Substitutions in a nanobody designed against HypA

The target is the hydrogenase maturation factor HypA from the Bacteroidota/Chlorobiota group: MHELSIAEQILDIANEYSERENVKAVQEIELEIGSLSGIEVDALTFALDVVTKNTVLHNAKVTIIDVPARARCESCSHEFLLEDFFSPCPECGAFQTETIQGQELRVKSLIVNDG

The starting binder is a nanobody of 121 residues: QVQLVESGGGVVQPGRSLRLSCAASGFTSSIEGMGWYRQAPGKQRELVARILIRKGSTNYADSVKGRFTISRDNSKNTMYLQMNSLKPEDTAVYYCAASEDLFTIYGYDYWGQGTQVTVSS

Modelled complex:
């Protein structure tokens, strides 16, 4: 995963939203990033600072919201927090589990000035 | 019923080209983004290329920049991935995905069944 490419995608989303809503500047952006996404948050923050100059996101406050990984056991359907991909189900001990969240990358919100 | 169907996969030699197609059907609301993902044996699924539907903004994984091109036929519900200068490292199952949510980068709502691309001598 290359954080510069992620920053460019975030800017593309913000530009499209701002054009649709006739927004000139974004005050804050909230990003949901899964704990198992493989994204280096410090690198992403730096890339965003570089990419967003002279854009609708210039000087926007960036908030990173961690989305903890969760899995569902395929044997007993128990849902649990997942610290890595190979943790067994804490209820029944089975290793056959499905990751159900924690790999997300999305813009949760854009905060703009009220017109 | 929403369906995404990939085609165009196959076995090719390094340096050759393939073009993948994704036919979309059954959507009753606006699609905001479409993309190609791939999963190699023993690896996590990764984004290859993405296109935002309204403006046509594209984004690529660094490993494919300059070699792959995502495009869409505006008169059809079909997305394409032109894959040039293929390398053994491009071997994977390729998935078409779509989202009705502008804000999603990973975690798309709709997925195809996948098409195998194998690059070997």
């Amino acid at each position: 995963m290359h954080e510069l490419s992620i920053a460019e995608q975030i800017l593309d989303i913000a530009n499209e939203y701002s054009e649709r809503e006739n927004v000139k500047a974004v005050q804050e952006i909230e990003l949901e990033i899964g704990s198992l996404s493989g994204i280096e948050v410090d690198a992403l923050t730096f890339a965003l600072d570089v990419v967003t100059k002279n854009t609708v996101l210039h000087n926007a406050k960036v908030t990173i919201i961690d989305v903890p990984a969760r899995a569902r056991c395929e044997s007993c359907s128990h849902e649990f927090l997942l610290e890595d991909f190979f943790s067994p189900c804490p209820e029944c001990g089975a290793f056959q589990t499905e990751t159900i969240q924690g790999q997300e990358l999305r813009v949760k919100s854009l905060i703009v000035n009220d017109g | 019923q929403v369906q995404l169907v990939e085609s165009g996969g196959g076995v090719v030699q390094p340096g050759r080209s393939l073009r993948l197609s994704c036919a979309a059907s059954g959507f009753t609301s606006s699609i905001e983004g479409m993309g190609w993902y791939r999963q190699a044996p023993g690896k996590q699924r990764e984004l290859v290329a993405r296109i935002l539907i309204r403006k046509g903004s594209t984004n690529y994984a660094d490993s494919v920049k300059g070699r792959f091109t995502i495009s869409r036929d505006n008169s059809k519900n079909t997305m394409y991935l032109q894959m040039n200068s293929l390398k053994p490292e491009d071997t994977a199952v390729y998935y078409c995905a779509a989202s009705e949510d502008l804000f999603t980068i990973y975690g798309y709502d709709y997925w195809g069944q996948g098409t195998q691309v194998t690059v070997s001598s």

The site has two parts. A helix near HypA's N terminus offers a nonpolar patch of Ile10, Ile13 and Tyr17, bordered by Ser5, Gln9, Asp12, Glu16, Glu19 and Arg20. Beside it, a strand exposes the backbone of Leu105 and Val107. The binder's CDR1 and CDR2 loops face the helix, while CDR3 reaches both helix and strand. Numbering is sequential along each chain and follows no antibody scheme. All structures and binding effects here are computed, and none has been measured.

Round 1 combines p.Ser57Gly and p.Tyr106His. In the starting binder, Ser57 of CDR2 rests against target Asp12, and Tyr106 of CDR3 lies on target Leu105, their backbones hydrogen bonded. Per the model, the pair probably impairs recognition severely. No reliable complex emerges, so contacts cannot tell us which substitution is responsible. The starting design stays.

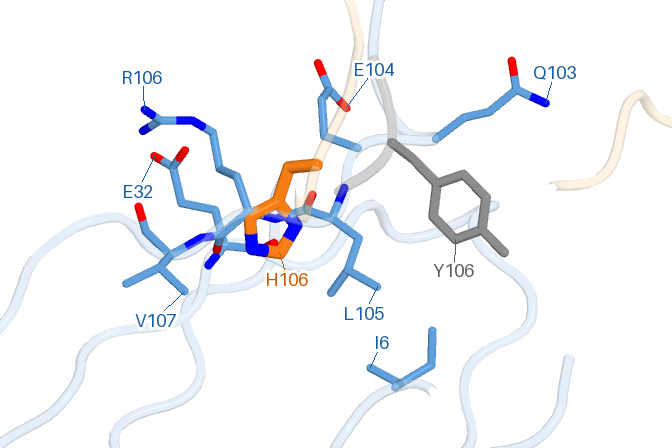
The p.Tyr106His substitution overlaid on the earlier pose, with the old side chain gray, the new one orange, and target residues including Gln103 and Leu105 blue. These views use one predicted model apiece and draw its polar contacts as dashes; the text follows the consensus of the predictions, so the two can differ.

Round 2 tries p.Ile105Trp. In CDR3, Ile105 sits among target Gln9, Ile10, Ile13 and Leu105 and shares a backbone hydrogen bond with that leucine. With tryptophan installed, the nanobody is predicted to be an inferior binder. The ring reaches target Arg106 and Val107, but the Gln9 contact and the backbone bond disappear. Its bulk probably holds the loop off the strand, and we keep isoleucine.

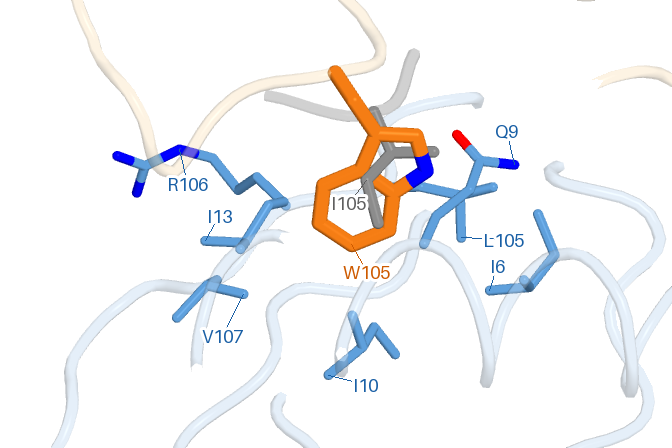
The p.Ile105Trp substitution among target Ile10, Ile13, Leu105 and Val107.

Round 3 pairs p.Glu32Tyr with p.Phe103Ile. Glu32 of CDR1 forms a salt bridge with target Arg20, close to the like charge of target Glu16. Phe103 of CDR3 covers target Ile13, Tyr17 and Val107 and bonds to the valine backbone to backbone. After these substitutions, predicted affinity is much lower, and both are dropped. The binder cannot be placed with confidence, and either the lost charge or the lost ring could be the cause.

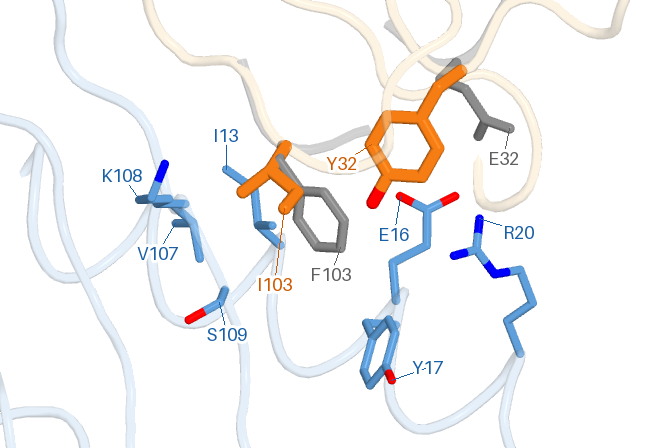
The p.Phe103Ile and p.Glu32Tyr substitutions with target Ile13, Tyr17, Arg20 and Val107.

Round 4 makes p.Glu32Tyr alone, again replacing the partner of target Arg20. The substitution is predicted to compromise affinity badly and is discarded. Once more there is no dependable pose. The salt bridge probably matters, and since this change does so much harm alone, round 3 tells us little about isoleucine at binder position 103.

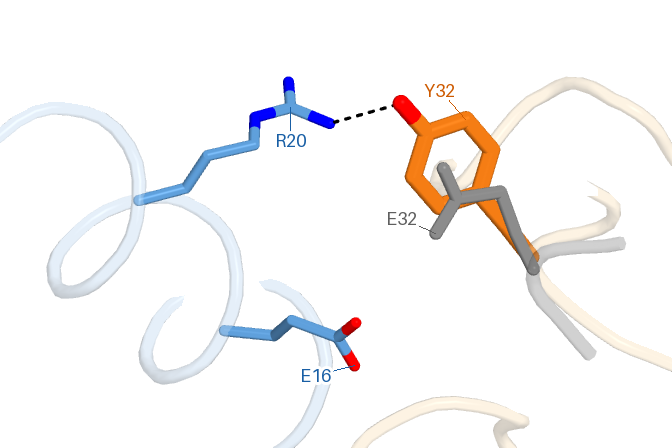
The p.Glu32Tyr substitution beside target Glu16 and Arg20.

Round 5 brings p.Ser57Asp and p.Leu102Phe. The serine touches target Asp12, while Leu102 of CDR3 lies against target Ile13, Glu16 and Tyr17. The model suggests that the pair impairs recognition, so neither is kept. Phe102 retains the leucine's contacts and adds target Arg20. Asp57, however, sits near target Asp12 and Glu16, and binder Arg50 loses its salt bridge to Asp12. Repulsion between acids is plausible, though the phenylalanine may contribute.

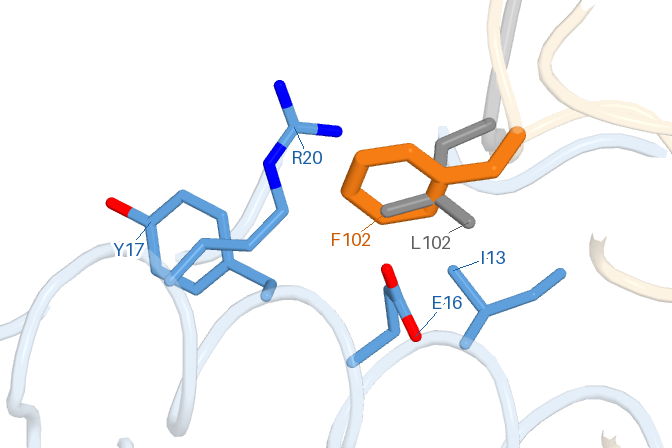
The p.Leu102Phe substitution with target Ile13, Glu16, Tyr17 and Arg20.

Round 6 takes p.Ser57Gly alone, at the same contact with target Asp12. With glycine installed, the nanobody is expected to bind less well, and serine stays. Gly57 makes no lasting contact, and binder Asp101 loses its salt bridge to target Arg106. A small side chain may help steady CDR2. The loss is milder than in round 1, suggesting that the histidine there added harm.

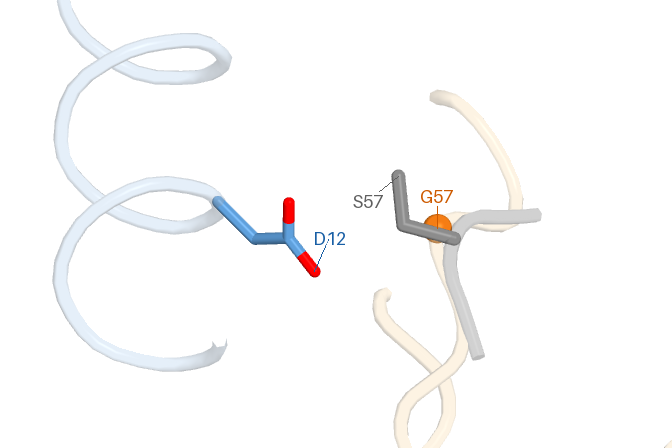
The p.Ser57Gly substitution beside target Asp12.

Round 7 joins p.Glu32Tyr and p.Tyr106Glu, changing the partners of target Arg20 and Leu105. Afterward, computed affinity is lower, and the pair is set aside. Tyr32 only grazes target Glu16 and Arg20, while Glu106 preserves the contact and backbone bond with Leu105. CDR2 contacts shift, with Arg54 gaining a salt bridge to target Glu16 and Arg50 losing its own to target Asp12. Comparison with round 4 suggests that Glu106 softens the cost of Tyr32.

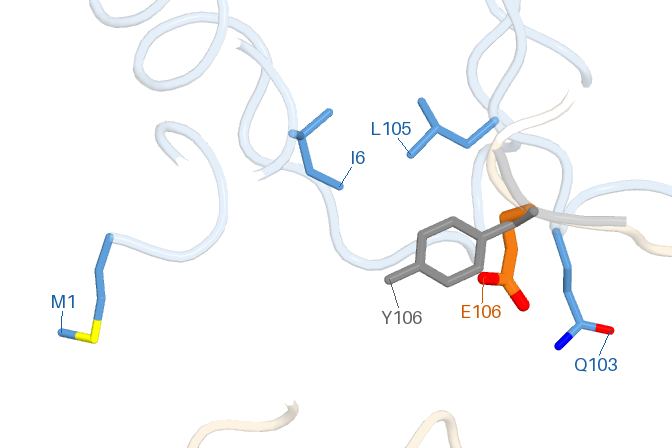
The p.Tyr106Glu substitution with target Met1, Ile6, Gln103 and Leu105.

Round 8 tests p.Glu32Arg and p.Ile105Ala. The glutamate pairs with target Arg20, and the isoleucine fits between the target's helix and strand. These substitutions are predicted to compromise affinity greatly and are not kept. Without a trustworthy pose we can only infer why: arginine would face another positive charge, and alanine would leave a nonpolar gap.

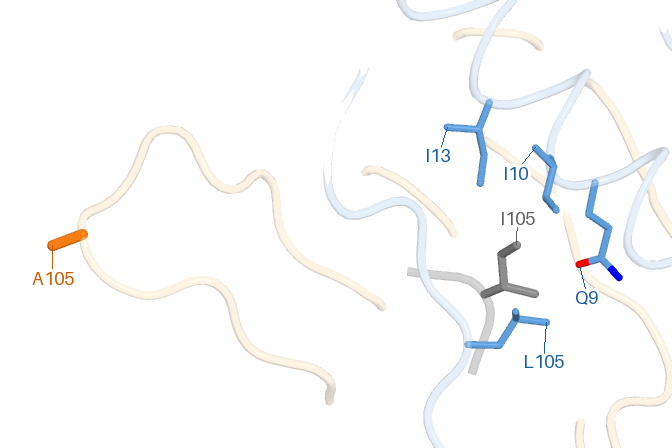
The p.Ile105Ala substitution overlaid on the earlier pose, with target Gln9, Ile10, Ile13 and Leu105.

Round 9 combines p.Ser57Ala and p.Tyr106Glu, where the old residues touch target Asp12 and Leu105, respectively. Per the model, the pair probably enhances recognition, and this becomes the best design so far. Ala57 still meets Asp12, and Glu106 keeps both interactions with Leu105, so the contacts do not explain the gain. Neither substitution can take sole credit, and both are carried forward.

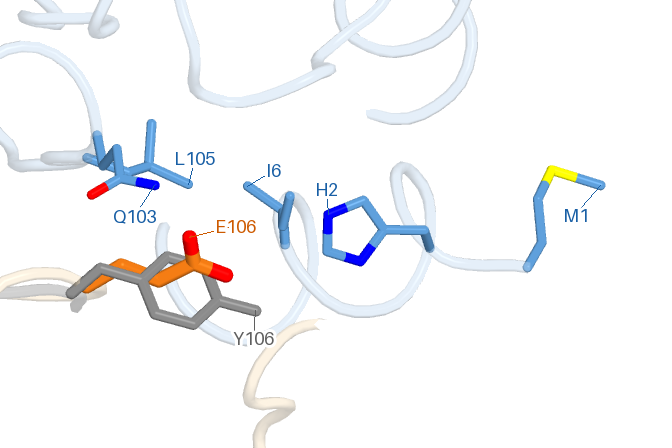
The p.Tyr106Glu substitution with target Met1, His2, Gln103 and Leu105.

Round 10 adds p.Arg54Trp and p.Leu102Gln. Arg54 of CDR2 leans on target Glu16 and the similarly charged Arg20, and the leucine covers target Ile13, Glu16 and Tyr17. With both installed, the nanobody is predicted to be a poorer binder, and neither stays. Trp54 spreads over target Glu16, Glu19 and Arg20, whereas Gln102 leaves the helix for target Arg106, which loses its salt bridge with binder Asp101. Uncovering the nonpolar patch may be the cost, but the two effects are not separated.

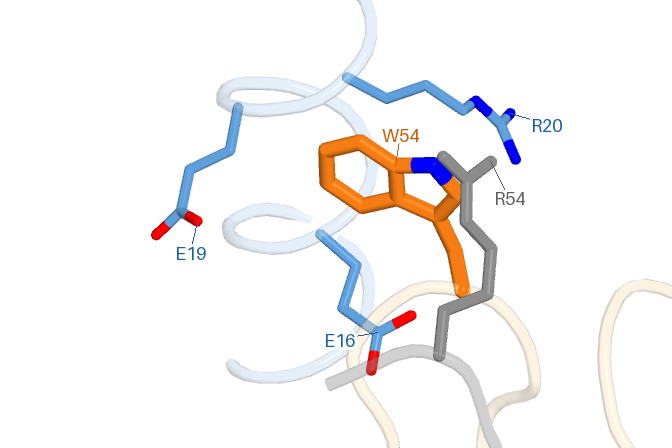
The p.Arg54Trp substitution with target Glu16, Glu19 and Arg20.

Round 11 tries p.Phe103His and p.Glu106Met. The phenylalanine now contacts target Ile13, Tyr17, Val107 and Leu110, and the two binder residues make backbone bonds to target Val107 and Leu105, respectively. After the change, modelled affinity is far lower, and the pair is dropped. No convincing complex forms. Histidine is probably too polar for this patch, although methionine cannot be cleared of blame.

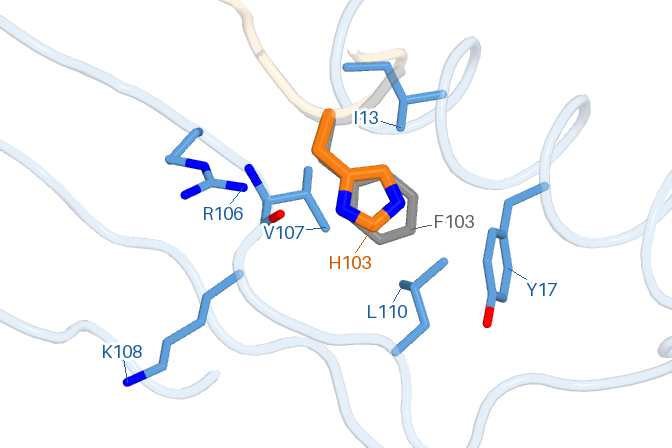
The p.Phe103His substitution among target Ile13, Tyr17, Val107 and Leu110.

Round 12 pairs p.Glu32Tyr with p.Glu106Tyr, replacing the glutamates that meet target Arg20 and Leu105. The substitutions sharply compromise predicted affinity and are rejected. The binding geometry is uncertain. This variant differs from that of round 4 only by Ala57, which apparently cannot make up for Tyr32.

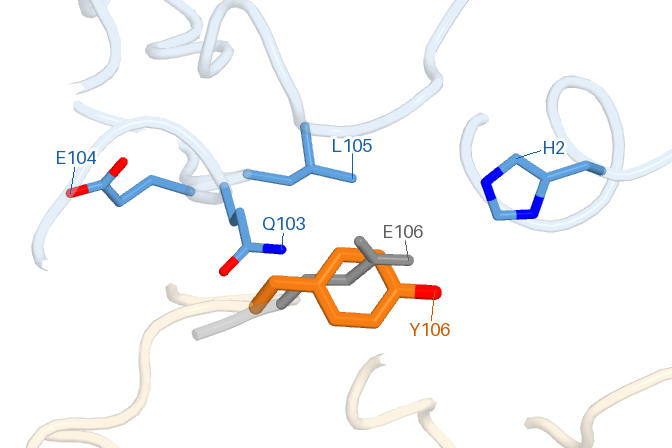
The p.Glu106Tyr substitution with target His2, Gln103, Glu104 and Leu105.

Round 13 makes p.Gly107Pro in CDR3, where the glycine has no persistent contact with HypA. According to the model, proline probably enhances recognition, and it joins the best design so far. Pro107 rests on target Glu104, while binder Ile105 loses a contact with target Arg106 and binder Glu106 keeps only its backbone bond to target Leu105. Proline restricts backbone motion, so besides adding a contact it may hold the loop in a shape suited to the strand.

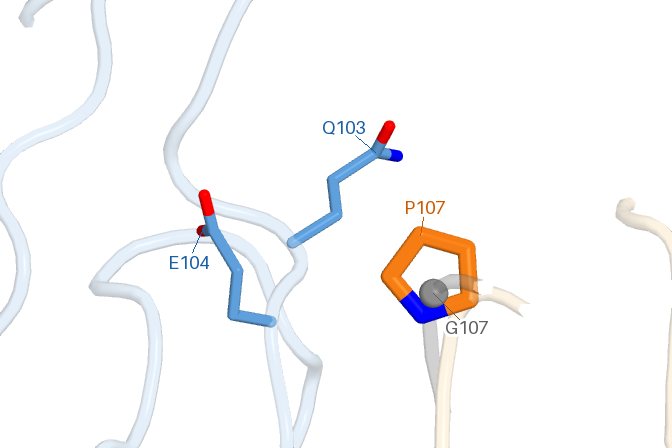
The p.Gly107Pro substitution beside target Gln103 and Glu104.

Round 14 brings p.Asn59Tyr and p.Leu102Asn. Asn59 of CDR2 hydrogen bonds to target Ser5 and Gln9, and the leucine lies on target Ile13, Glu16 and Tyr17. With these installed, the nanobody is expected to be a far inferior binder, so both are discarded. Tyr59 still touches Gln9 but trades the old bonds for one to target Asp12, and Asn102 merely brushes the helix. Binder Glu32 loses its salt bridge, and framework Gln44 meets target Phe85, hinting that the whole binder has shifted. Either substitution could be responsible.

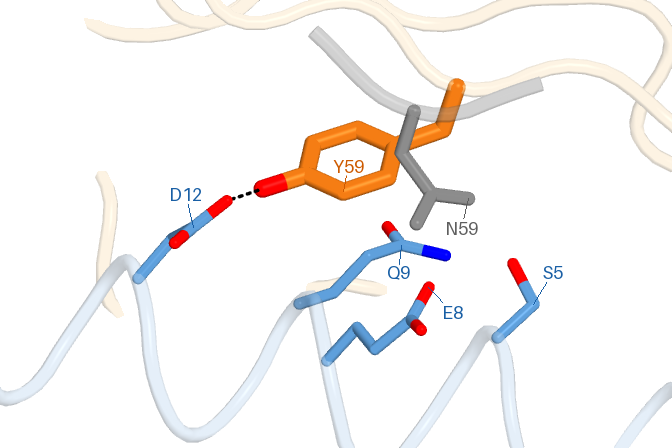
The p.Asn59Tyr substitution with target Ser5, Glu8, Gln9 and Asp12.

Round 15 tests p.Arg50His in CDR2, where the arginine now hydrogen bonds to target Gln9. After the substitution, predicted affinity is lower, and arginine stays. His50 touches Gln9 without bonding to it, and binder Asn59 switches its Gln9 bond to target Glu8. Framework Asp62 and Lys65 gain contacts with target Met1 and Glu8, respectively, but these seem not to repay the loss of arginine's long polar reach.

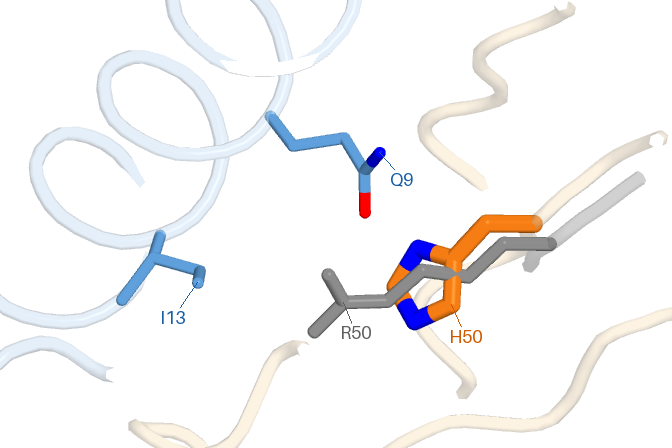
The p.Arg50His substitution beside target Gln9 and Ile13.

Round 16 combines p.Lys55Tyr and p.Glu106Arg. Lys55 of CDR2 forms a salt bridge with target Glu19, and the glutamate's backbone bonds to target Leu105. The pair is predicted to compromise affinity heavily and is not kept. The model finds no reliable placement. Removing a salt bridge and reversing a charge are both plausible causes.

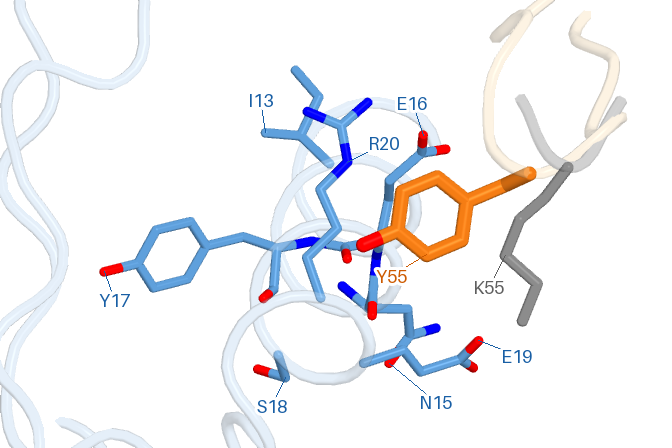
The p.Lys55Tyr substitution overlaid on the earlier pose, with target Glu16, Glu19 and Arg20.

Round 17 tries p.Glu32Leu, opposite target Arg20 and near target Glu16. Per the model, it probably impairs recognition severely, and glutamate is retained. Leu32 finds no stable partner, and binder Asn59 loses its bond to target Gln9. Every variant with tyrosine, arginine or leucine here has fared worse, which suggests that attraction to Arg20 outweighs any repulsion from Glu16.

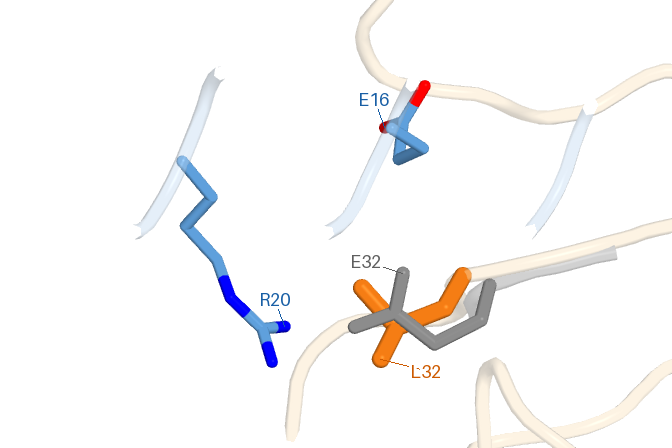
The p.Glu32Leu substitution beside target Glu16 and Arg20.

Round 18 makes p.Leu52Asp in CDR2, where leucine rests on target Asp12 and Ile13. With aspartate installed, the nanobody is predicted to bind far more weakly, so leucine remains. There is no dependable structure to inspect, but a carboxylate would probably be repelled by Asp12 and make a poor partner for nonpolar Ile13.

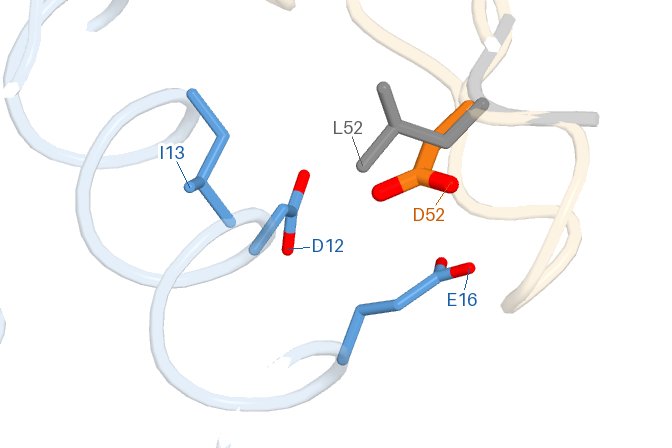
The p.Leu52Asp substitution overlaid on the earlier pose, with target Asp12, Ile13 and Glu16.

Round 19 pairs p.Gly33Ala with p.Glu106Tyr. Gly33 of CDR1 has no regular contact with HypA, and the glutamate holds the backbone bond to target Leu105. After these substitutions, predicted affinity is higher, and both are kept. Tyr106 preserves that bond and touches target Gln103. Binder Arg50 regains its salt bridge to target Asp12, and binder Asn59 bonds to target Glu8 in place of Gln9. Ala33 still makes no steady contact but might stabilize the nearby loops. We cannot divide the credit between the two.

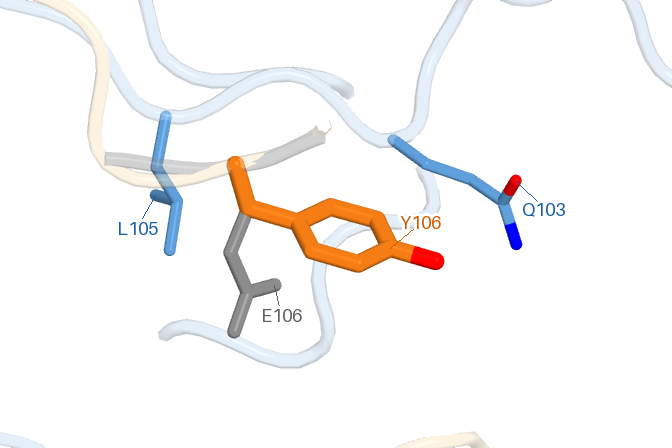
The p.Glu106Tyr substitution beside target Gln103 and Leu105.

The design from round 19 is the best overall, with a confidently modelled interface and far better predicted binding than the start. It carries p.Gly33Ala, p.Ser57Ala and p.Gly107Pro, with position 106 back at tyrosine.

Its sequence is: QVQLVESGGGVVQPGRSLRLSCAASGFTSSIEAMGWYRQAPGKQRELVARILIRKGATNYADSVKGRFTISRDNSKNTMYLQMNSLKPEDTAVYYCAASEDLFTIYPYDYWGQGTQVTVSS

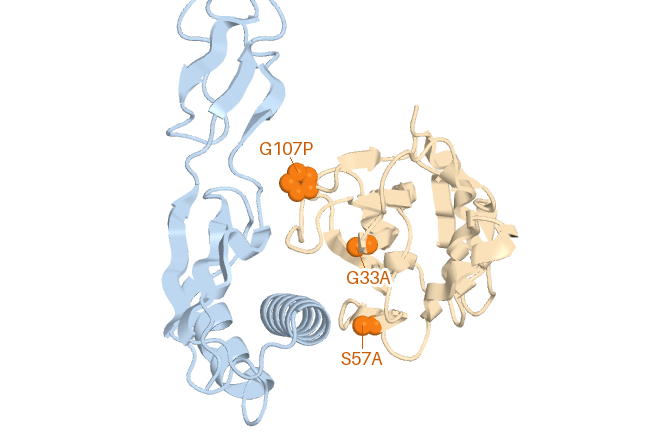
The whole final complex, with the target pale blue, the binder pale orange, and side chains that differ from the start as orange spheres.

Against this face of HypA, the predictions favor a CDR3 that pairs with the strand while covering the helix's nonpolar patch. On the binder, that means nonpolar Leu102, aromatic Phe103 and medium-sized, branched Ile105, although only the last was tested alone. Position 106 bonds through its backbone and accepts tyrosine or glutamate, and proline is preferred to glycine at 107.

Along the helix, the predictions favor complementary charges: binder Glu32 opposite target Arg20, which has the firmest support, binder Arg50 by target Gln9 and Asp12, and binder Lys55 opposite target Glu19. Binder Asp101 and Lys65 add salt bridges to target Arg106 and Glu8. The favored binder also has a nonpolar residue at 52, a compact hydrogen bonding residue at 59, and small alanines at 33 and 57. The models argue against removing the acid at 32, putting a bulky ring at 105 or glycine at 57, and placing acids near target Asp12. With less certainty, they also disfavor polar residues at 102 and 103.